# Single mutations in a nanobody modelled against a DUF4325 domain

A loop glutamate, ringed by arginine and tyrosine side chains from the binder, is the most distinctive residue of this site on a DUF4325 domain-containing protein from the Parcubacteria group. The binder is a nanobody of 116 residues. All structures and binding effects here are model predictions, and experiments could show something different.

Target sequence: MGKTFIFNKERRGFYERMFRGINFLNFMIIELKKFGLTLTSRDDGREALAAFKPSLNNVSEHETIEIHFSGVNTFSPSWGDEFITPLFQIFGERLILVDMNNLSVQATINLLERIHKIKFNVA

Starting nanobody: QVQLVESGGGLVQPGGRLRLSCAASGFTKAPYRMQWYRQSPGTERELVAAIYLSNGGTDYGDSVKGRFTISRDNAKTTVYLEMNSLKPEDTATYYCSAHARGSYYWGRGTQVTVSS

Backbone model:
């Protein structure tokens, strides 16, 4: 069966009023809160990525993956390094970090950027 | 309301050059990527070039690497596509597109015709 795409239905009417084109490209949104609100265990981060990996095959060539941090209360370098870092190795520039208002998230992402000498695309 | 307005298309000889522009306005949440897609009759849209507005990274379709360059102005409201060494195979409608948090936006397109 086809891959599940996450579109906000509230925004569907917005597309129809603003543009005639409709996004049918296979990009992906991962909401980290679905793995928990306190994301601190390295093992849990590794298991979360392993559980999600089969879905990654459905992302179209050149399309993006958005990682949404909305709702996450705590996000540690250990969890992030097992989930975010491997995704960046796979997708590079196509990995987009979204809703990074939480200070724990910001601190962790900044640390991962320094440790791995990379710069994430943030939205 | 969001607008993406392409310009710069036209008729050009093989080996020629064109510069496309896309002016963006009306976004309440800034896009994180702007891109050019193209489509010929009977084919699906394909990525030509993309630029990531946060870190300046770029991505190109295989058929245009080394010939086309995407860039943006300092205000990040206009993106450009410099098209060099144009081939008849580059004939298509070129669409400006923007990707903002879970949403794709599309312009009307501008025609590029490379005639031998």
């Amino acid at each position: 069966m086809g891959k599940t795409f996450i579109f906000n239905k509230e925004r569907r009417g917005f597309y129809e009023r603003m543009f005639r084109g409709i996004n049918f490209l296979n990009f992906m949104i991962i909401e980290l809160k679905k793995f928990g609100l306190t994301l601190t265990s390295r093992d849990d981060g590794r298991e979360a990525l392993a559980a999600f990996k089969p879905s990654l095959n459905n992302v179209s060539e050149h399309e993006t993956i958005e990682i949404h941090f909305s709702g996450v209360n705590t996000f540690s370098p250990s969890w992030g390094d097992e989930f975010i870092t491997p995704l960046f190795q796979i997708f590079g520039e196509r990995l987009i970090l979204v809703d990074m208002n939480n200070l724990s998230v910001q601190a962790t992402i900044n640390l991962l950027e320094r440790i791995h000498k990379i710069k994430f695309n943030v939205a | 309301q969001v607008q993406l307005v392409e310009s710069g298309g036209g008729l050009v000889q093989p080996g020629g050059r064109l510069r496309l522009s896309c002016a963006a306005s009306g976004f309440t949440k800034a896009p994180y990527r702007m891109q050019w897609y193209r489509q010929s009759p009977g084919t699906e849209r394909e990525l030509v070039a993309a630029i990531y507005l946060s870190n300046g990274g770029t991505d190109y379709g295989d058929s245009v690497k080394g010939r086309f360059t995407i860039s943006r102005d300092n205000a990040k409201t206009t993106v450009y596509l410099e098209m060099n060494s144009l081939k008849p195979e580059d004939t298509a409608t070129y669409y400006c597109s923007a990707h903002a948090r879970g949403s794709y936006y599309w312009g009307r397109g501008t025609q590029v015709t490379v005639s031998s």

Numbering is sequential along each chain and follows no antibody scheme. The glutamate is target Glu63, which initially forms a salt bridge with binder Arg33 and hydrogen bonds with binder Tyr37 and Tyr104. Beside it, target Thr64 and Glu66 lie on a strand facing CDR1 and CDR3, while CDR2 reaches target Glu93 and the C-terminal tail. Each mutant is built on and compared with the template, the best design up to that point.

## 1. Gly57Tyr

Gly57Tyr is introduced into CDR2, and the predicted outcome for binding is essentially no change. The glycine only grazes target Glu93, whereas the tyrosine packs against it. Binder Asn55 meanwhile loses a hydrogen bond to target Asn121, which may offset the added packing. The template keeps Gly57.

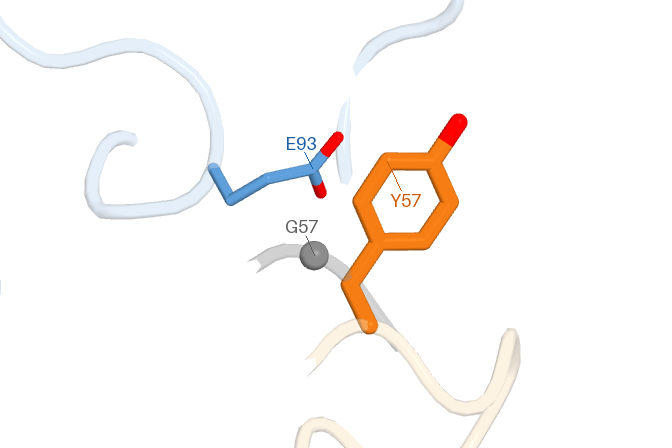
Gly57Tyr beside target Glu93, with the old side chain in gray, the new one in orange and target residues in blue. In every panel, a dashed line is a polar contact in that particular model; the text follows the consensus of the predictions, so the two can differ.

## 2. Tyr52Trp

Grafting Tyr52Trp onto the template greatly loosens its predicted grip on the target. This CDR2 tyrosine rests against target Glu93, Arg94, Ile96 and Asn121, but the mutant cannot be placed with confidence. The larger indole may fit poorly among these residues, and Tyr52 stays.

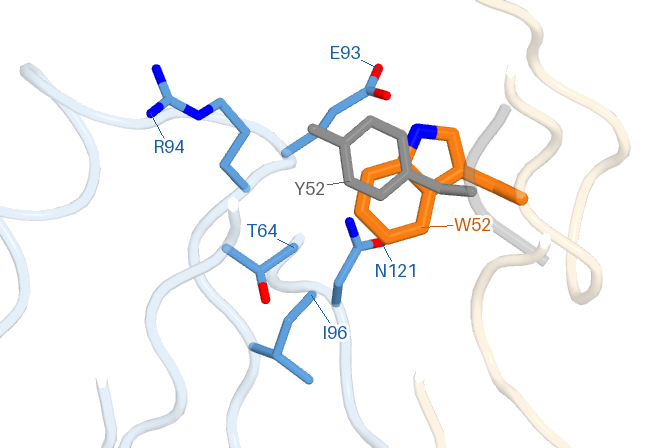
Tyr52Trp with target Thr64, Glu93, Arg94, Ile96 and Asn121.

## 3. Ser103Ile

With Ser103Ile in CDR3, computed affinity falls steeply. The serine makes only glancing contact with target Arg11 and Phe27, and the mutant has no reliable binding mode. Those contacts do not explain the loss, although a branched, nonpolar side chain could disturb the loop. The mutation is discarded.

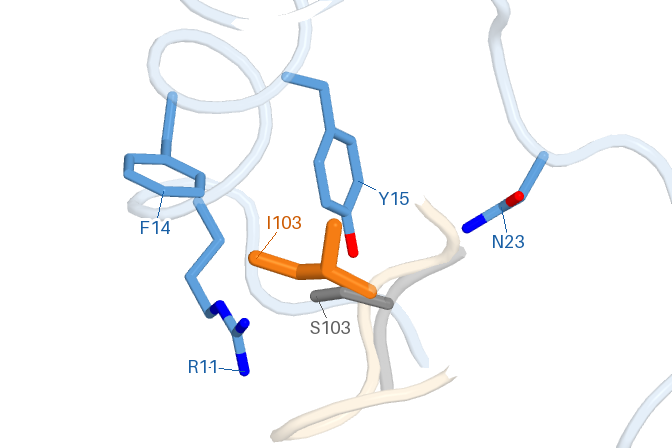
Ser103Ile, superposed on the template's pose, with target Arg11, Phe14, Tyr15 and Asn23.

## 4. Tyr32Asp

According to the model, Tyr32Asp probably lowers affinity by a wide margin. In CDR1, Tyr32 hydrogen-bonds to target Thr64 and Glu66 and packs against both, as well as Ile96 and Ala123. No dependable complex emerges with aspartate, which plausibly lacks the ring's reach and adds negative charge near Glu66. Tyr32 is retained.

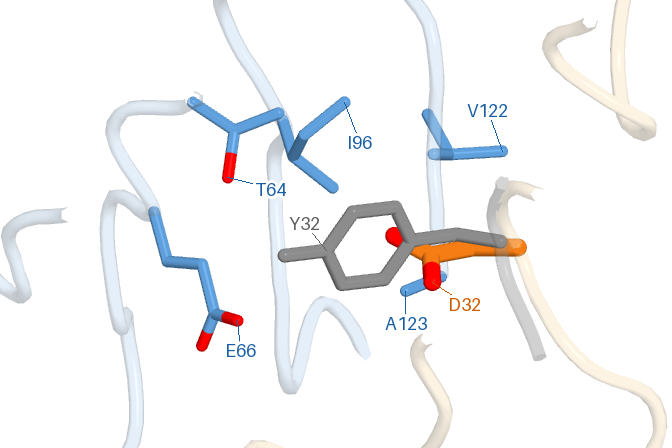
Tyr32Asp, overlaid on the template's pose, with target Thr64, Glu66, Ile96, Val122 and Ala123.

## 5. Gly57Asp

The modelled interaction of the Gly57Asp mutant is far weaker than the template's. The glycine's light touch on target Glu93 gives way to an uncertain pose. Since the much larger tyrosine is tolerated here, repulsion between carboxylates is a likelier cause than bulk. The template is unchanged.

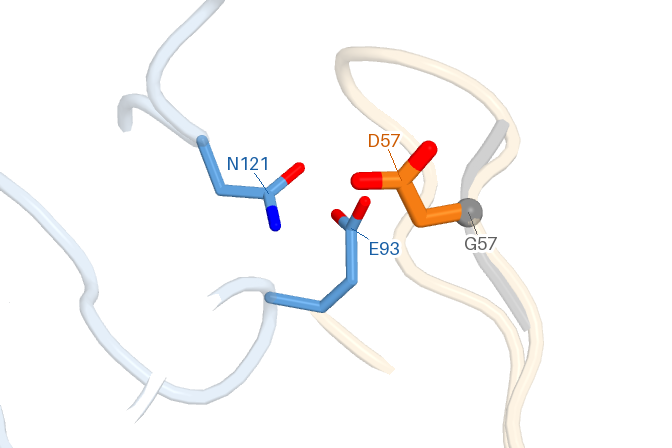
Gly57Asp, placed on the template's pose, with target Glu93 and Asn121.

## 6. Asn55Ser

Asn55Ser is made in CDR2, and the predicted result is an improvement in binding. The asparagine hydrogen-bonds to target Glu93, Asn121 and the backbone of Lys119. Serine keeps only the bond to Glu93, and binder Tyr52 also loses its packing on target Ile96.

A sparser network does not itself account for the gain. Perhaps the short hydroxyl side chain serves Glu93 while constraining the target's tail less. This mutant becomes the template.

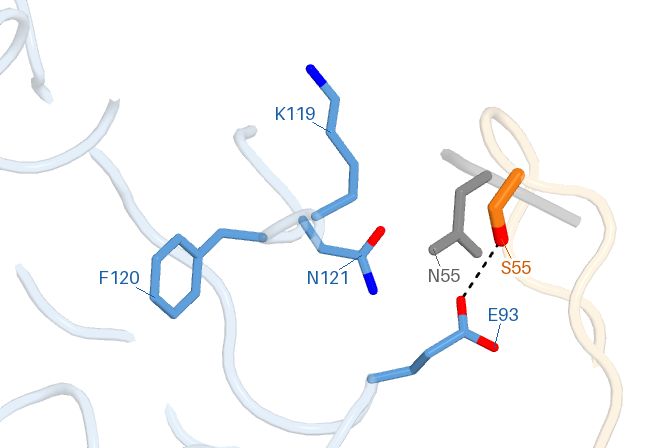
Asn55Ser with target Glu93, Lys119, Phe120 and Asn121.

## 7. Tyr52Met

Adding Tyr52Met to the template weakens its modelled hold on the target. The tyrosine now packs on target Glu93, whereas methionine lies against Asn121 instead. Together with the tryptophan result, this suggests that the position needs the particular shape of the tyrosine ring. Methionine is not adopted.

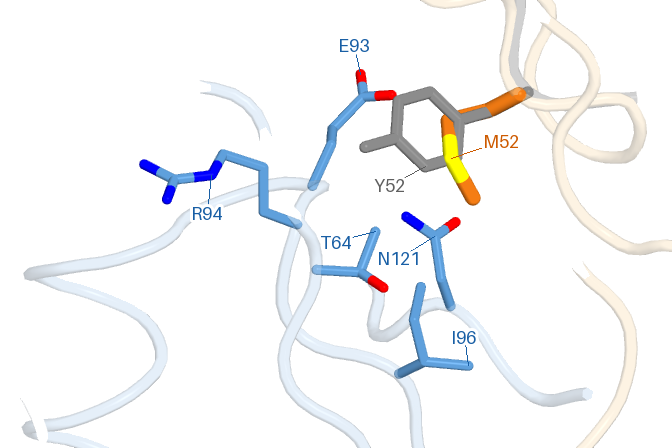
Tyr52Met with target Thr64, Glu93, Arg94, Ile96 and Asn121.

## 8. Ala100Leu

When Ala100Leu is placed in CDR3, predicted affinity falls. Alanine just brushes target Glu66, and leucine finds no consistent partner on the target. Elsewhere, binder Tyr32 loses its hydrogen bonds to target Thr64 and Glu66 and its packing on Thr64, while binder Asp62 comes close to the like-charged target Glu61. The extra bulk appears to act indirectly, by shifting how the nanobody sits. Ala100 remains.

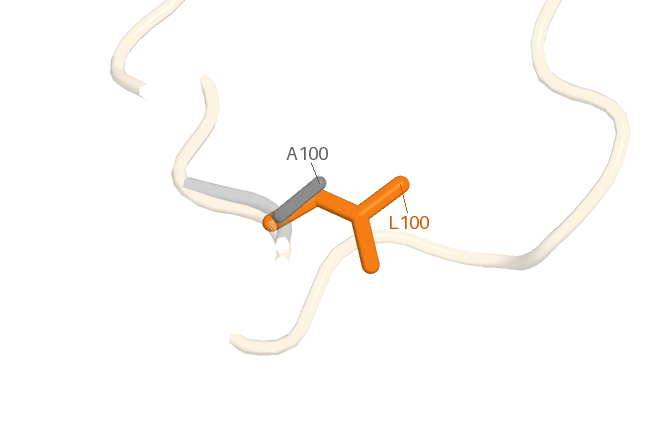
Ala100Leu, with no target residue near enough to be drawn.

## 9. His99Trp

The model indicates that His99Trp probably causes a large drop in affinity. This CDR3 histidine packs on target Phe27 and hydrogen-bonds to Thr64, and the mutant yields no trustworthy pose. The fused rings of tryptophan may be too large for the space between these residues. The template keeps His99.

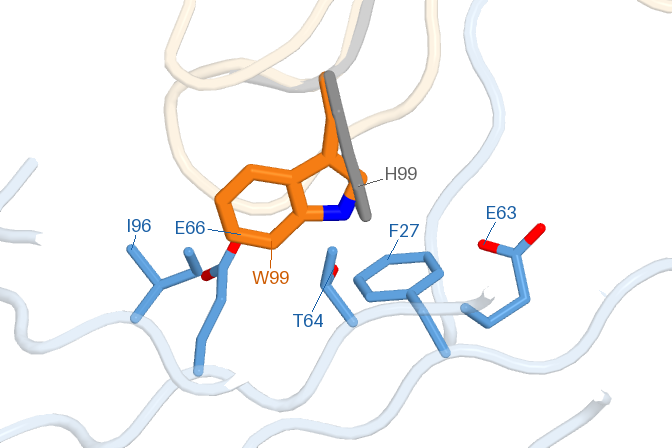
His99Trp, superposed on the template's pose, with target Phe27, Glu63, Thr64, Glu66 and Ile96.

## 10. Ser54Lys

The Ser54Lys mutant is predicted to interact more strongly than the template. In the present template, this CDR2 serine has no persistent contact with the target, whereas lysine hydrogen-bonds to the backbone of target Val122. The longer side chain presumably bridges a gap to the tail, and its positive charge may suit the nearby C-terminus. Lys54 is carried forward with Ser55.

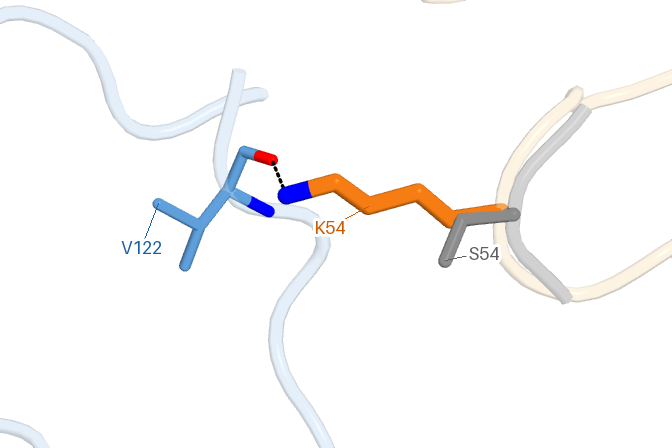
Ser54Lys with target Val122.

## 11. Tyr52Lys

Tyr52Lys is introduced, and the computed outcome is a severe decline in binding. The tyrosine packs on target Glu93 and Arg94 in this template, while the lysine mutant has no well-defined placement. Lysine could in principle pair with Glu93, but it would also approach the positive Arg94. Like methionine, it lacks the flat ring that seems to fit here. Tyr52 is kept.

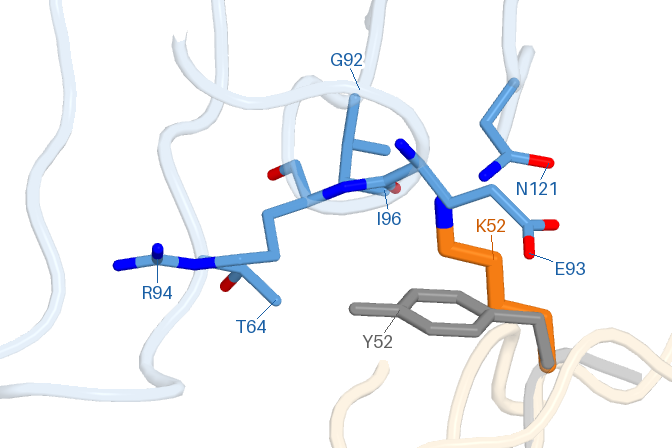
Tyr52Lys, overlaid on the template's pose, with target Thr64, Gly92, Glu93, Arg94, Ile96 and Asn121.

## 12. Tyr32Asn

Building Tyr32Asn into the template sharply loosens its predicted grip. Asparagine still touches target Ile96 and Ala123 but gives up all of the tyrosine's contacts with Thr64 and Glu66. Binder His99 leaves target Phe27 to pack on and hydrogen-bond with Glu66, and binder Tyr104 loses its packing on target Phe7 and Glu63.

Because the neutral amide also fares badly, charge alone is unlikely to explain the aspartate result. The tyrosine's ring and distant hydroxyl probably hold the interface in register, and the template retains them.

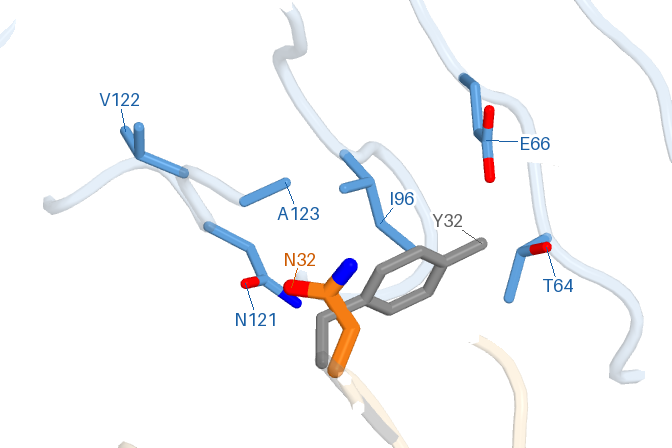
Tyr32Asn with target Thr64, Glu66, Ile96, Asn121, Val122 and Ala123.

## 13. Ser103Glu

With Ser103Glu in the binder, modelled affinity holds about level. The serine now skims target Phe7 and Phe27, and glutamate packs on Ile6 without evident benefit. A longer side chain is therefore tolerated, so the isoleucine result may reflect branching or hydrophobicity, although the templates differ. Ser103 stays.

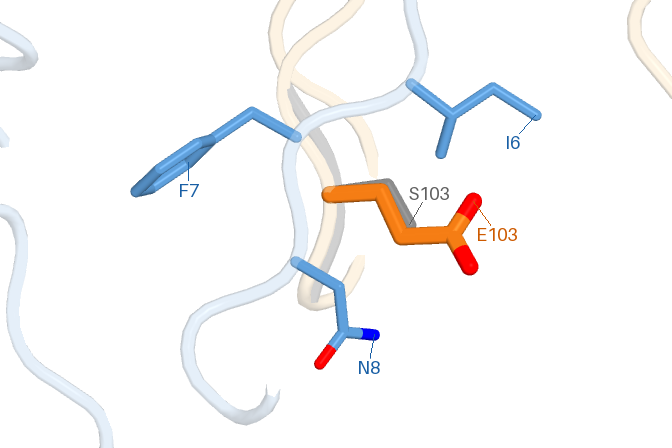
Ser103Glu with target Ile6, Phe7 and Asn8.

## 14. Arg101Pro

By the model's estimate, Arg101Pro probably boosts affinity. This CDR3 arginine packs on target His68 and Val98 and forms a salt bridge with Asp99. Proline retains only the Val98 contact, and binder His99 loses its hydrogen bond and packing with target Thr64.

These losses offer no explanation for the gain. One possibility is that proline stiffens CDR3 in a shape suited to binding while still presenting a nonpolar surface to the valine. Pro101 joins Lys54 and Ser55 in the template.

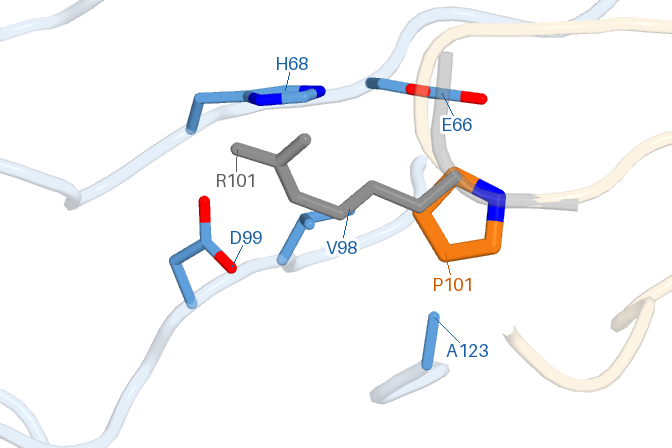
Arg101Pro with target Glu66, His68, Val98, Asp99 and Ala123.

## 15. His99Leu

The His99Leu mutant keeps roughly the predicted binding strength of the template. Histidine here packs on target Phe27 and hydrogen-bonds to Glu63, and leucine preserves only the packing. Given the tryptophan result, moderate size and contact with Phe27 seem to matter more than the hydrogen bond. His99 is left in place.

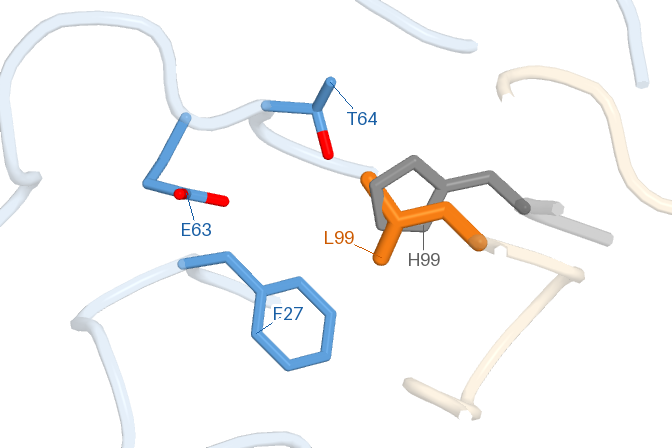
His99Leu with target Phe27, Glu63 and Thr64.

## 16. Ala100Ser

Ala100Ser is made in CDR3, and no appreciable change in binding is predicted. Both residues make only marginal contact with target Glu66. Set beside the leucine result, this suggests that the position needs a small side chain, whether polar or not. The template keeps alanine.

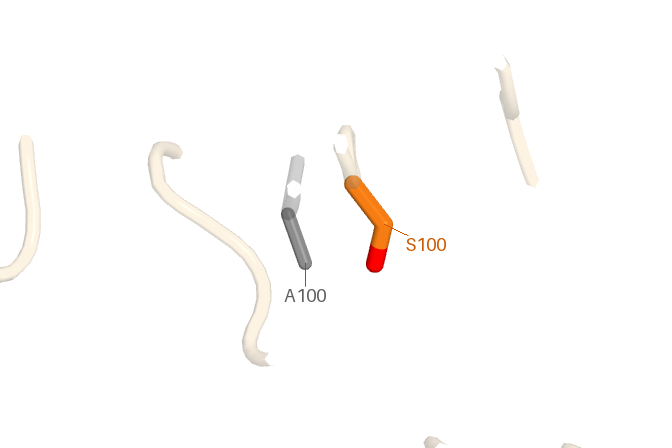
Ala100Ser, with no target residue within drawing distance.

## 17. Asp59Arg

Transferring Asp59Arg onto the template greatly weakens its computed hold on the target. The CDR2 aspartate hydrogen-bonds to target His62, and the mutant's pose is unreliable. Arginine replaces a short hydrogen-bond acceptor with a long, positive donor, which probably suits neither His62 nor the nearby target Arg94. Asp59 is retained.

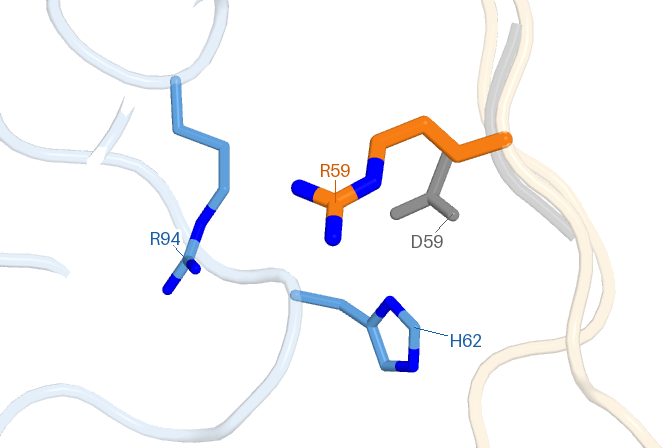
Asp59Arg, placed on the template's pose, with target His62 and Arg94.

## The best design and what the target favors

The best design is Ser54Lys/Asn55Ser/Arg101Pro. It is predicted to bind far better than the starting nanobody, and its interface is modelled with confidence.

Final nanobody: QVQLVESGGGLVQPGGRLRLSCAASGFTKAPYRMQWYRQSPGTERELVAAIYLKSGGTDYGDSVKGRFTISRDNAKTTVYLEMNSLKPEDTATYYCSAHAPGSYYWGRGTQVTVSS

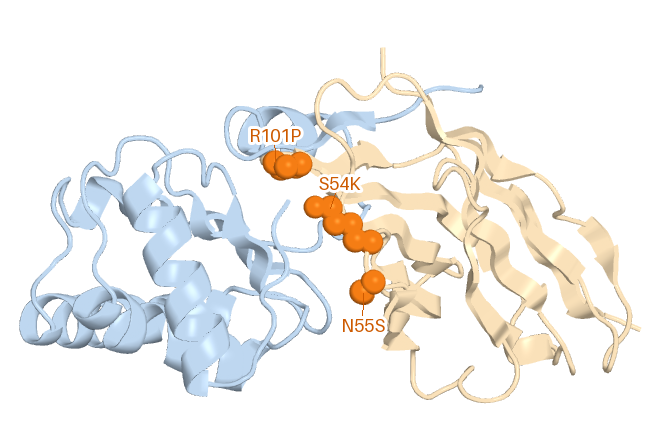
The whole final complex, with the target in pale blue, the binder in pale orange and the side chains that differ from the start as orange spheres.

Several contacts in this complex come from positions that were never mutated, so their individual worth is unknown. Binder Arg33 and Tyr37 engage target Glu63, and the backbone of binder Gly102 bonds to Glu66. Binder Tyr104 and Trp106 form backbone hydrogen bonds with target Phe7 and Phe5, respectively, while their rings cover a nonpolar patch of Phe7, Leu25 and Phe27.

Among the tested binder positions, the predictions favor tyrosine at 32, spanning target Thr64, Glu66, Ile96 and Ala123, tyrosine at 52 against Glu93, and aspartate at 59 facing His62. They also favor lysine at 54 to reach the backbone of target Val122, serine at 55 to bond with Glu93, and proline at 101 against Val98. Position 99 accepts a medium-sized residue that packs on target Phe27, and position 100 accepts alanine or serine.

The predictions disfavor short polar residues at 32, any of the tested replacements at 52, negative charge at 57, arginine at 59, tryptophan at 99, leucine at 100 and isoleucine at 103. More contacts are not consistently better: the serine at 55 and the proline at 101 each give some up, yet each improves predicted binding.